Designing an antibody Fv against the toxin RelE

The target is RelE from Alphaproteobacteria, the toxin of a toxin-antitoxin addiction module. Its site spans strands, the loops adjoining them and neighbouring helices, and mixes charged side chains with nonpolar ones.

Target sequence: MKIVRTRRYLKDLKRIRATEAKVAALHASIVANPAAGDVVIGLKGVRKIRFPLGNKGKSGGGRAVYLLMIGDDVAVMLKAYAKNEQADLSADDCKAIFSAIKEMTDD

Starting Fv: VH: EVQLVESGGGLVQPGGSLRLSCAASGYTFSSYSMHWVRQAPGKGLEWVARVDTYSGSTSYNQKFKGRFTLSVDNSKNTAYLQMNSLRAEDTAVYYCARSVLDWWGQGTLVTVSS VL: DIQMTQSPSSLSASVGDRVTITCRSSQSIDNPFSIDKLHWYQQKPGKAPKLLIYTADQLESGVPSRFSGSGSGTDFTLTISSLQPEDFATYFCSQGLFSNITFGQGTKVEIK

Every structure and outcome here is a computed view of the interface, and none is a laboratory measurement. Numbering runs sequentially along each chain, without an antibody scheme, and residues given no chain belong to the target. The starting Fv is the first running best.

Step 1 is light-chain Leu97Phe in CDR-L3, where the leucine rests against target Val4. Modeling suggests that the binder keeps about the same affinity. The phenylalanine holds on to Val4 and also reaches Val74, so there seems to be room for a ring but little reward for it. The substitution is not kept.

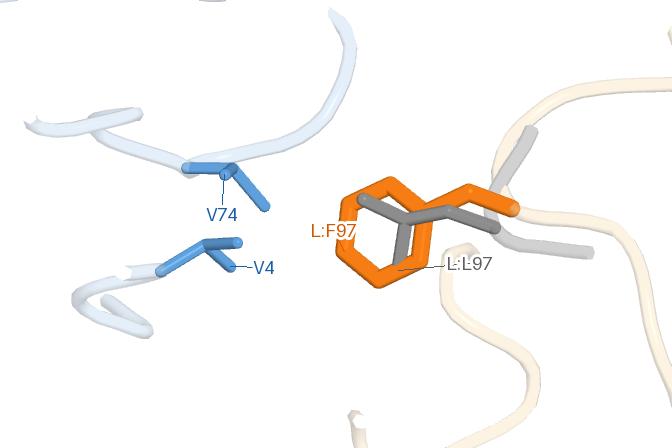
Light-chain Leu97Phe, with the old side chain in gray, the new one in orange, and target Val4 and Val74 in blue. Throughout, dashed lines are the polar contacts of just the one model drawn; the discussion ignores those that don't recur across predictions.

Step 2 pairs light-chain Ile29Asp in CDR-L1 with light-chain Ser99His in CDR-L3. The isoleucine's backbone hydrogen-bonds to target Arg7, and the serine bonds to the backbone of Asp107. For this pair, the model expects binding to rise. The histidine bonds to the backbone of Met104 and lies against Asp106, while the new aspartate keeps the Arg7 bond but sits near the like-charged Glu103. Light-chain Gln58 also gains a bond to target Arg5. A closer fit of histidine to the target's C-terminal end is a plausible cause, though neither substitution is isolated. Both enter the running best.

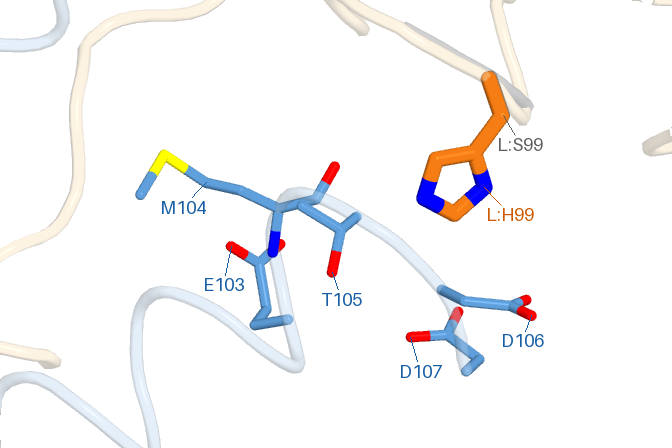
Light-chain Ser99His beside target residues Glu103 through Asp107.

Step 3 is light-chain Phe33Trp in CDR-L1. The phenylalanine sits among target Arg8, Leu78, Ala96 and Ile97. Taken on its own, the substitution appears binding-neutral in the model. Tryptophan keeps these neighbours and adds Ala100, which suggests that phenylalanine already covers the useful part of this largely nonpolar patch. The running best is unchanged.

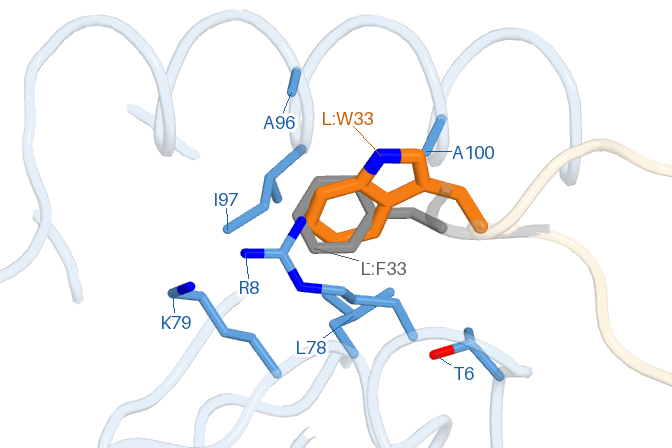
Light-chain Phe33Trp among target Arg8, Leu78, Ala96, Ile97 and Ala100.

Step 4 combines heavy-chain Ser31Asp in CDR-H1 with light-chain Phe98Tyr in CDR-L3. The serine only grazes the target's Ile70 to Asp73 loop, while the phenylalanine lies against Met69, Asp72, Val74 and Met104. Incorporating both is predicted to reduce affinity. The new aspartate stays peripheral, the tyrosine loses Val74 and Met104, and light-chain His99 loses its backbone bond. The cost could come from a hydroxyl in nonpolar surroundings or from an acid beside an acidic loop. Neither substitution is kept.

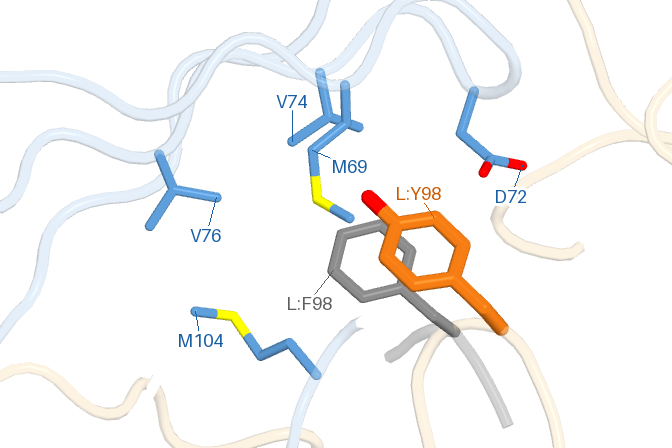
Light-chain Phe98Tyr with target Met69, Asp72, Val74 and Met104.

Step 5 is heavy-chain Ser99His in CDR-H3, where the serine sits against target Asp72 and hydrogen-bonds to it. The computed call is that binding is down. Histidine touches Lys2, Asp72 and Val74, but its bond goes to the Asp72 backbone, and heavy-chain Ser33 loses a bond to target Gly71. The ring probably crowds a spot where a small hydroxyl suits the carboxylate. Serine stays.

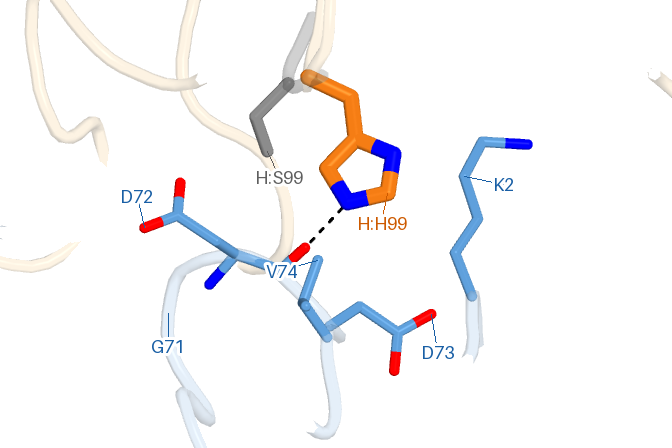
Heavy-chain Ser99His with target Lys2, Gly71, Asp72 and Val74.

Step 6 is heavy-chain Val100Phe, the next position in CDR-H3, where the valine leans on target Lys2. By prediction, this is likely a wash. The ring extends to Val4 and Val74, while light-chain Leu97 loses its own contact with Val4, so one nonpolar contact may simply replace another. The running best keeps valine.

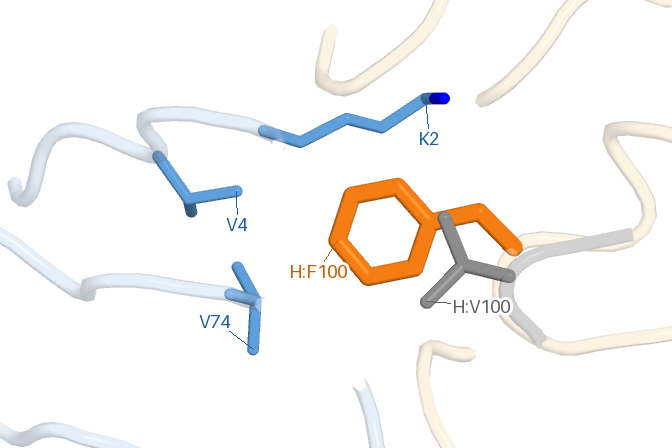
Heavy-chain Val100Phe with target Lys2, Val4 and Val74.

Step 7 joins heavy-chain Ser99Leu to light-chain Phe33Ile, replacing the serine bonded to target Asp72 and the ring that meets Arg8, Leu78, Ala96 and Ile97. Modeling suggests a large loss of affinity. The leucine touches Asp72 and Val74 but offers the carboxylate no hydrogen bond. The isoleucine gives up Leu78 and picks up Thr6 and Ala100. Step 5 makes bulk at the heavy-chain position a likely contributor, although the lost ring may matter too. Both are dropped.

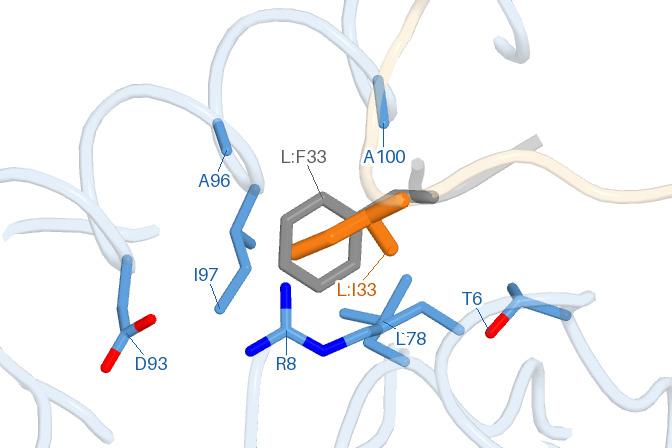
Light-chain Phe33Ile with target Thr6, Arg8, Leu78, Ala96, Ile97 and Ala100.

Step 8 is heavy-chain Ser33Ala in CDR-H1. The serine pairs backbone to backbone with target Gly71, and its hydroxyl bonds to Gly71 and Asp72. For this substitution, the model expects binding to rise. Alanine retains only the backbone pairing, so the contacts do not explain the gain. Perhaps a methyl is cheaper to bury than a hydroxyl, given that Asp72 has other polar partners. Alanine joins the running best.

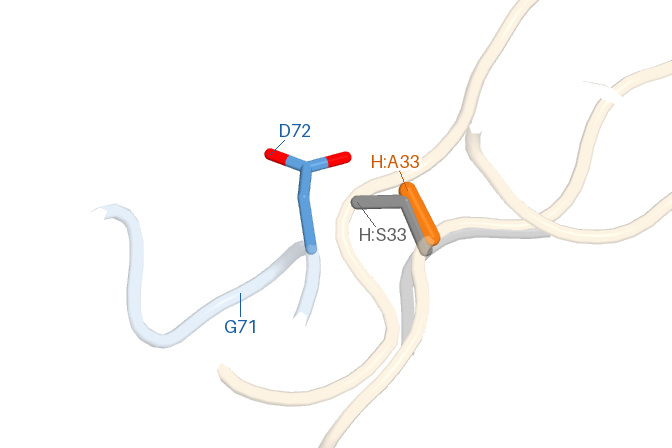
Heavy-chain Ser33Ala beside target Gly71 and Asp72.

Step 9 combines heavy-chain Arg50Tyr in CDR-H2 with light-chain Ile35Val in CDR-L1. The arginine forms a salt bridge with target Asp72, and the isoleucine rests on Val4 and Thr6. Taken together, the substitutions appear to strongly disfavor modelled binding. Tyrosine offers Asp72 only a neutral hydrogen bond. Valine keeps the isoleucine's partners, though light-chain Leu97 slips off target Val4. The lost charge pair is the likelier cause, but its effect is not separated from that of the shorter valine. Neither is carried forward.

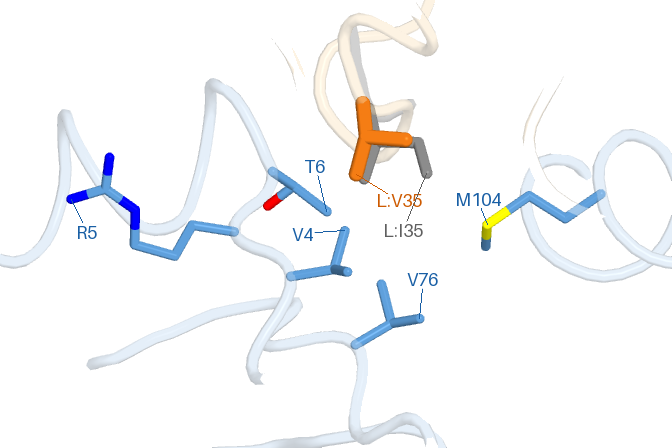
Light-chain Ile35Val with target Val4, Thr6, Val76 and Met104.

Step 10 makes heavy-chain Asp102Gly in CDR-H3 and light-chain Asp36Tyr in CDR-L1. These aspartates form salt bridges with target Lys2 and Arg7, respectively. Incorporating the pair is expected to reduce affinity. Glycine makes no lasting contact, and tyrosine lies against Arg7 without balancing its charge. Taking acids away from this basic stretch probably accounts for the loss, in unknown shares. Both aspartates stay.

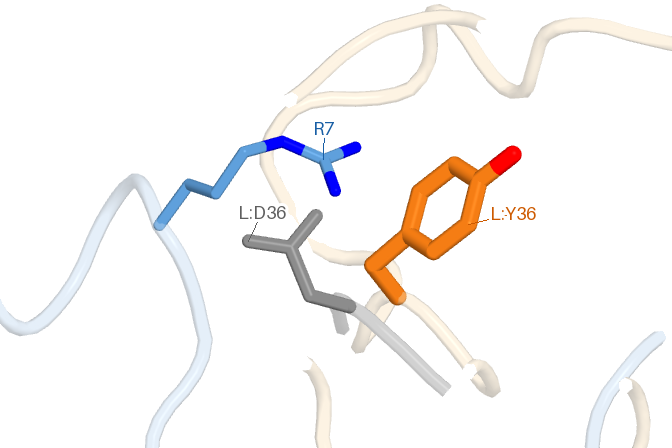
Light-chain Asp36Tyr beside target Arg7.

Step 11 is light-chain Phe33Met. In the running best, the ring touches target Arg8, Leu78, Asp93, Ala96 and Ile97. The model's call is that binding is flat. Methionine meets Arg8, Ala96 and Ala100, and light-chain Ser34 gains a backbone bond with target Arg7. A flexible nonpolar side chain can apparently stand in for an aromatic one here. Phenylalanine is retained.

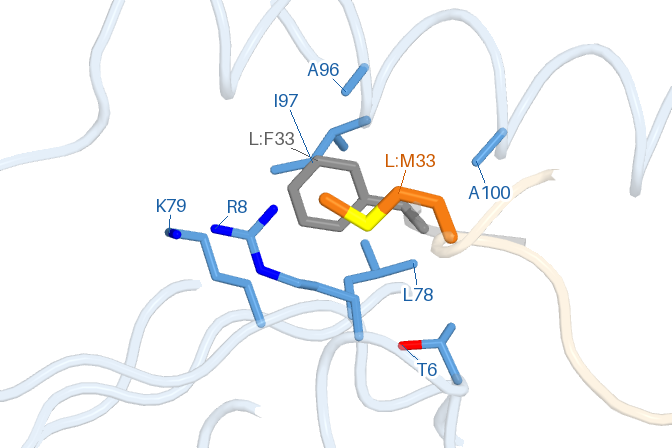
Light-chain Phe33Met with target Arg8, Leu78, Ala96, Ile97 and Ala100.

Step 12 is heavy-chain Ala33Gly, at the residue whose backbone pairs with target Gly71. By prediction, this is likely a setback. The backbone bond survives, so the contacts again offer no explanation. Glycine may loosen the loop or leave a small gap, which would fit alanine being favored over both it and serine. Alanine stays.

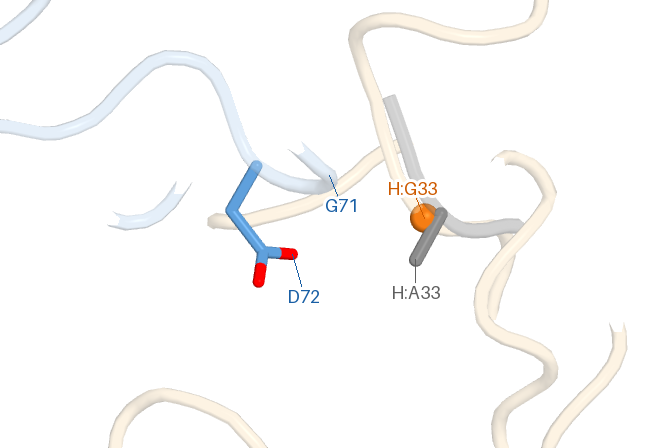
Heavy-chain Ala33Gly beside target Gly71 and Asp72.

Step 13 is light-chain Asn31Gln in CDR-L1, where the asparagine bonds to the backbone of target Ala96. Modeling suggests that affinity is roughly retained. The longer amide finds no stable partner, while light-chain Ser34 gains a backbone bond with target Arg7. The Ala96 bond seems either minor or easily offset. The substitution is not kept.

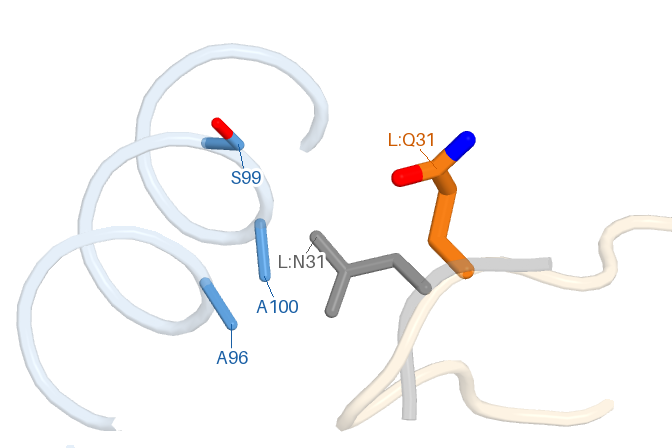
Light-chain Asn31Gln with target Ala96, Ser99 and Ala100.

Step 14 pairs light-chain Asn31Asp with light-chain Phe98Tyr, replacing the amide bonded to target Ala96 and the ring against Met69, Asp72, Val74 and Met104. For this pair, the model expects binding to fall. The new aspartate sits near Glu103, another acid. The tyrosine loses Asp72 and Val74, and heavy-chain Ser99 loses its bond to target Asp72. Repulsion may contribute, but the echo of step 4 casts suspicion on the tyrosine. The running best stands.

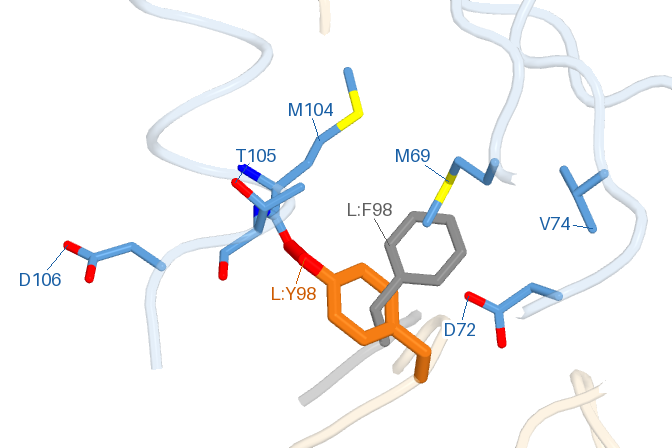
Light-chain Phe98Tyr among target Met69, Asp72, Val74 and Met104.

Step 15 combines heavy-chain Thr58Ala in CDR-H2 with light-chain Ser34Tyr in CDR-L1. The threonine just brushes target Asp107, and the serine skims Thr6, Arg7, Ala100 and Glu103. Taken together, they appear neutral for predicted binding. Alanine has no persistent contact, while tyrosine lies along Arg7 and pairs with its backbone. Both positions look tolerant, unless opposite effects cancel. Neither substitution is adopted.

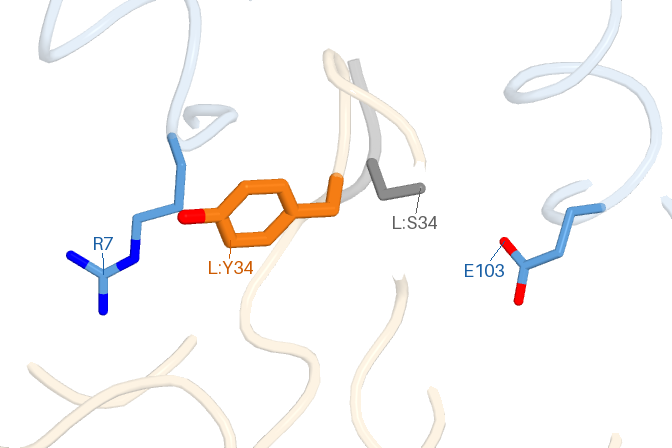
Light-chain Ser34Tyr with target Arg7 and Glu103.

Step 16 makes light-chain Ser34Ile and light-chain Phe98Tyr, replacing the same lightly engaged serine and the ring on target Met69, Asp72, Val74 and Met104. Incorporating them is predicted to reduce affinity. Isoleucine settles against Ala100 and Glu103. Tyrosine keeps Met69 but trades the other partners for Ile70 and a bond to Asp73, and heavy-chain Ser99 lets go of target Asp72. Every design with this tyrosine loses the ring's contact with Val74 and fares worse, which suggests that the hydroxyl displaces the ring, though it is never tested alone. Both are dropped.

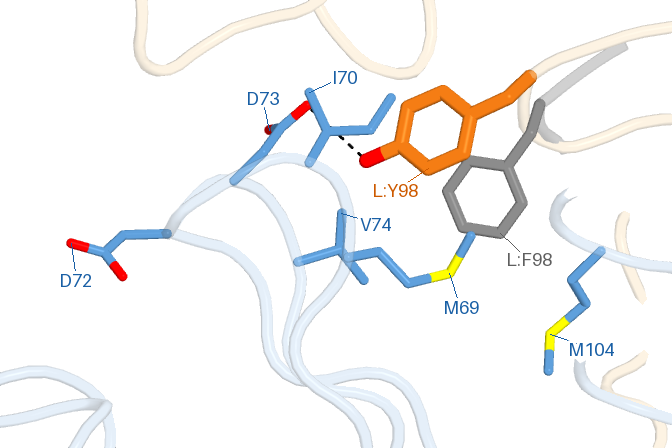
Light-chain Phe98Tyr with target Met69, Ile70, Asp72, Asp73, Val74 and Met104.

Step 17 pairs heavy-chain Tyr32Thr in CDR-H1 with light-chain Tyr54Arg in the framework. The heavy-chain tyrosine touches and hydrogen-bonds to target Asp73, and the light-chain one rests on Lys2. The computed call is that binding is up. The new residues do not explain this, since threonine only grazes the loop and arginine brings a positive charge near Lys2. Elsewhere, heavy-chain Ser31 settles on target Asp73 and light-chain Ile35 reaches target Val76 and Met104, while light-chain Asp36 loses its salt bridge to target Arg7. Replacing the rings may let the Fv reseat more snugly. Both substitutions are kept.

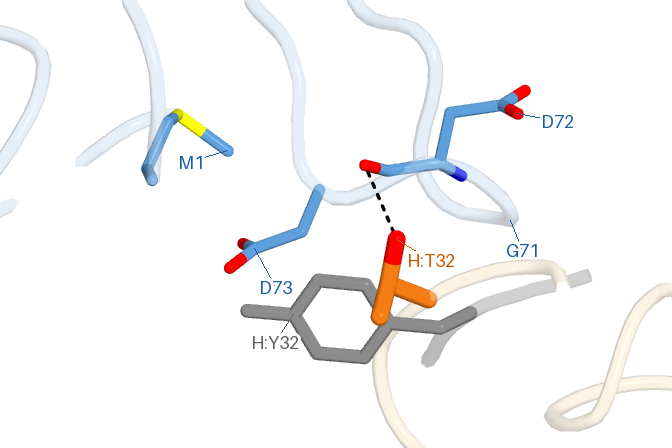
Heavy-chain Tyr32Thr with target Met1, Gly71, Asp72 and Asp73.

The overall best carries heavy-chain Tyr32Thr and Ser33Ala with light-chain Ile29Asp, Tyr54Arg and Ser99His. It is predicted to bind far better than the starting Fv, and its interface is modelled with confidence.

Final Fv: VH: EVQLVESGGGLVQPGGSLRLSCAASGYTFSSTAMHWVRQAPGKGLEWVARVDTYSGSTSYNQKFKGRFTLSVDNSKNTAYLQMNSLRAEDTAVYYCARSVLDWWGQGTLVTVSS VL: DIQMTQSPSSLSASVGDRVTITCRSSQSDDNPFSIDKLHWYQQKPGKAPKLLIRTADQLESGVPSRFSGSGSGTDFTLTISSLQPEDFATYFCSQGLFHNITFGQGTKVEIK

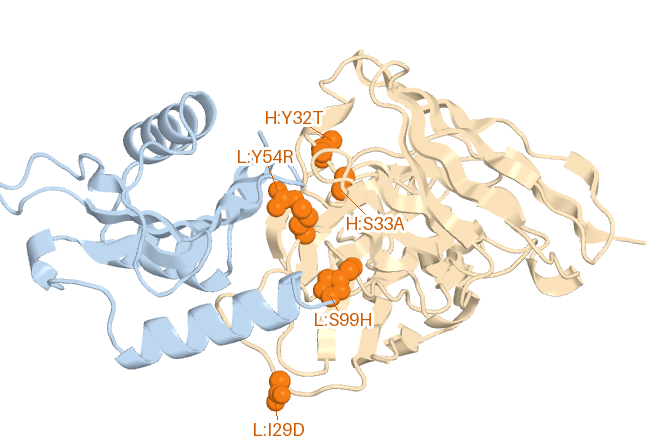
The final complex, with the target in pale blue, the binder in pale orange, and side chains that differ from the start as orange spheres.

The predictions favor a binder that holds the target's Gly71 and Asp72 closely. That means arginine at heavy-chain 50 for the salt bridge, a small hydrogen-bonding serine at heavy-chain 99, and alanine at heavy-chain 33. They also favor acids facing the target's basic N-terminal stretch. In the final model, heavy-chain Asp102 and light-chain Glu60 pair with target Lys2, and light-chain Asp57 pairs with target Arg7, whose acidic partner can evidently change.

On the nonpolar surfaces, the predictions favor phenylalanine at light-chain 98 against target Met69 and Met104, with light-chain Ile35 retained over target Val4 and Val76. Light-chain 33, by target Arg8 and Ala96, accepts phenylalanine, tryptophan or methionine about equally. Light-chain Asp29 with His99, and heavy-chain Thr32 with light-chain Arg54, are supported only as pairs.

The modelled results argue against bulk at heavy-chain 99 and glycine at heavy-chain 33. With less certainty, because the substitutions come in pairs, they argue against tyrosine at light-chain 98 and against removing the binder's salt-bridging charges. Larger aromatic side chains that merely touch more of the target bring no predicted gain.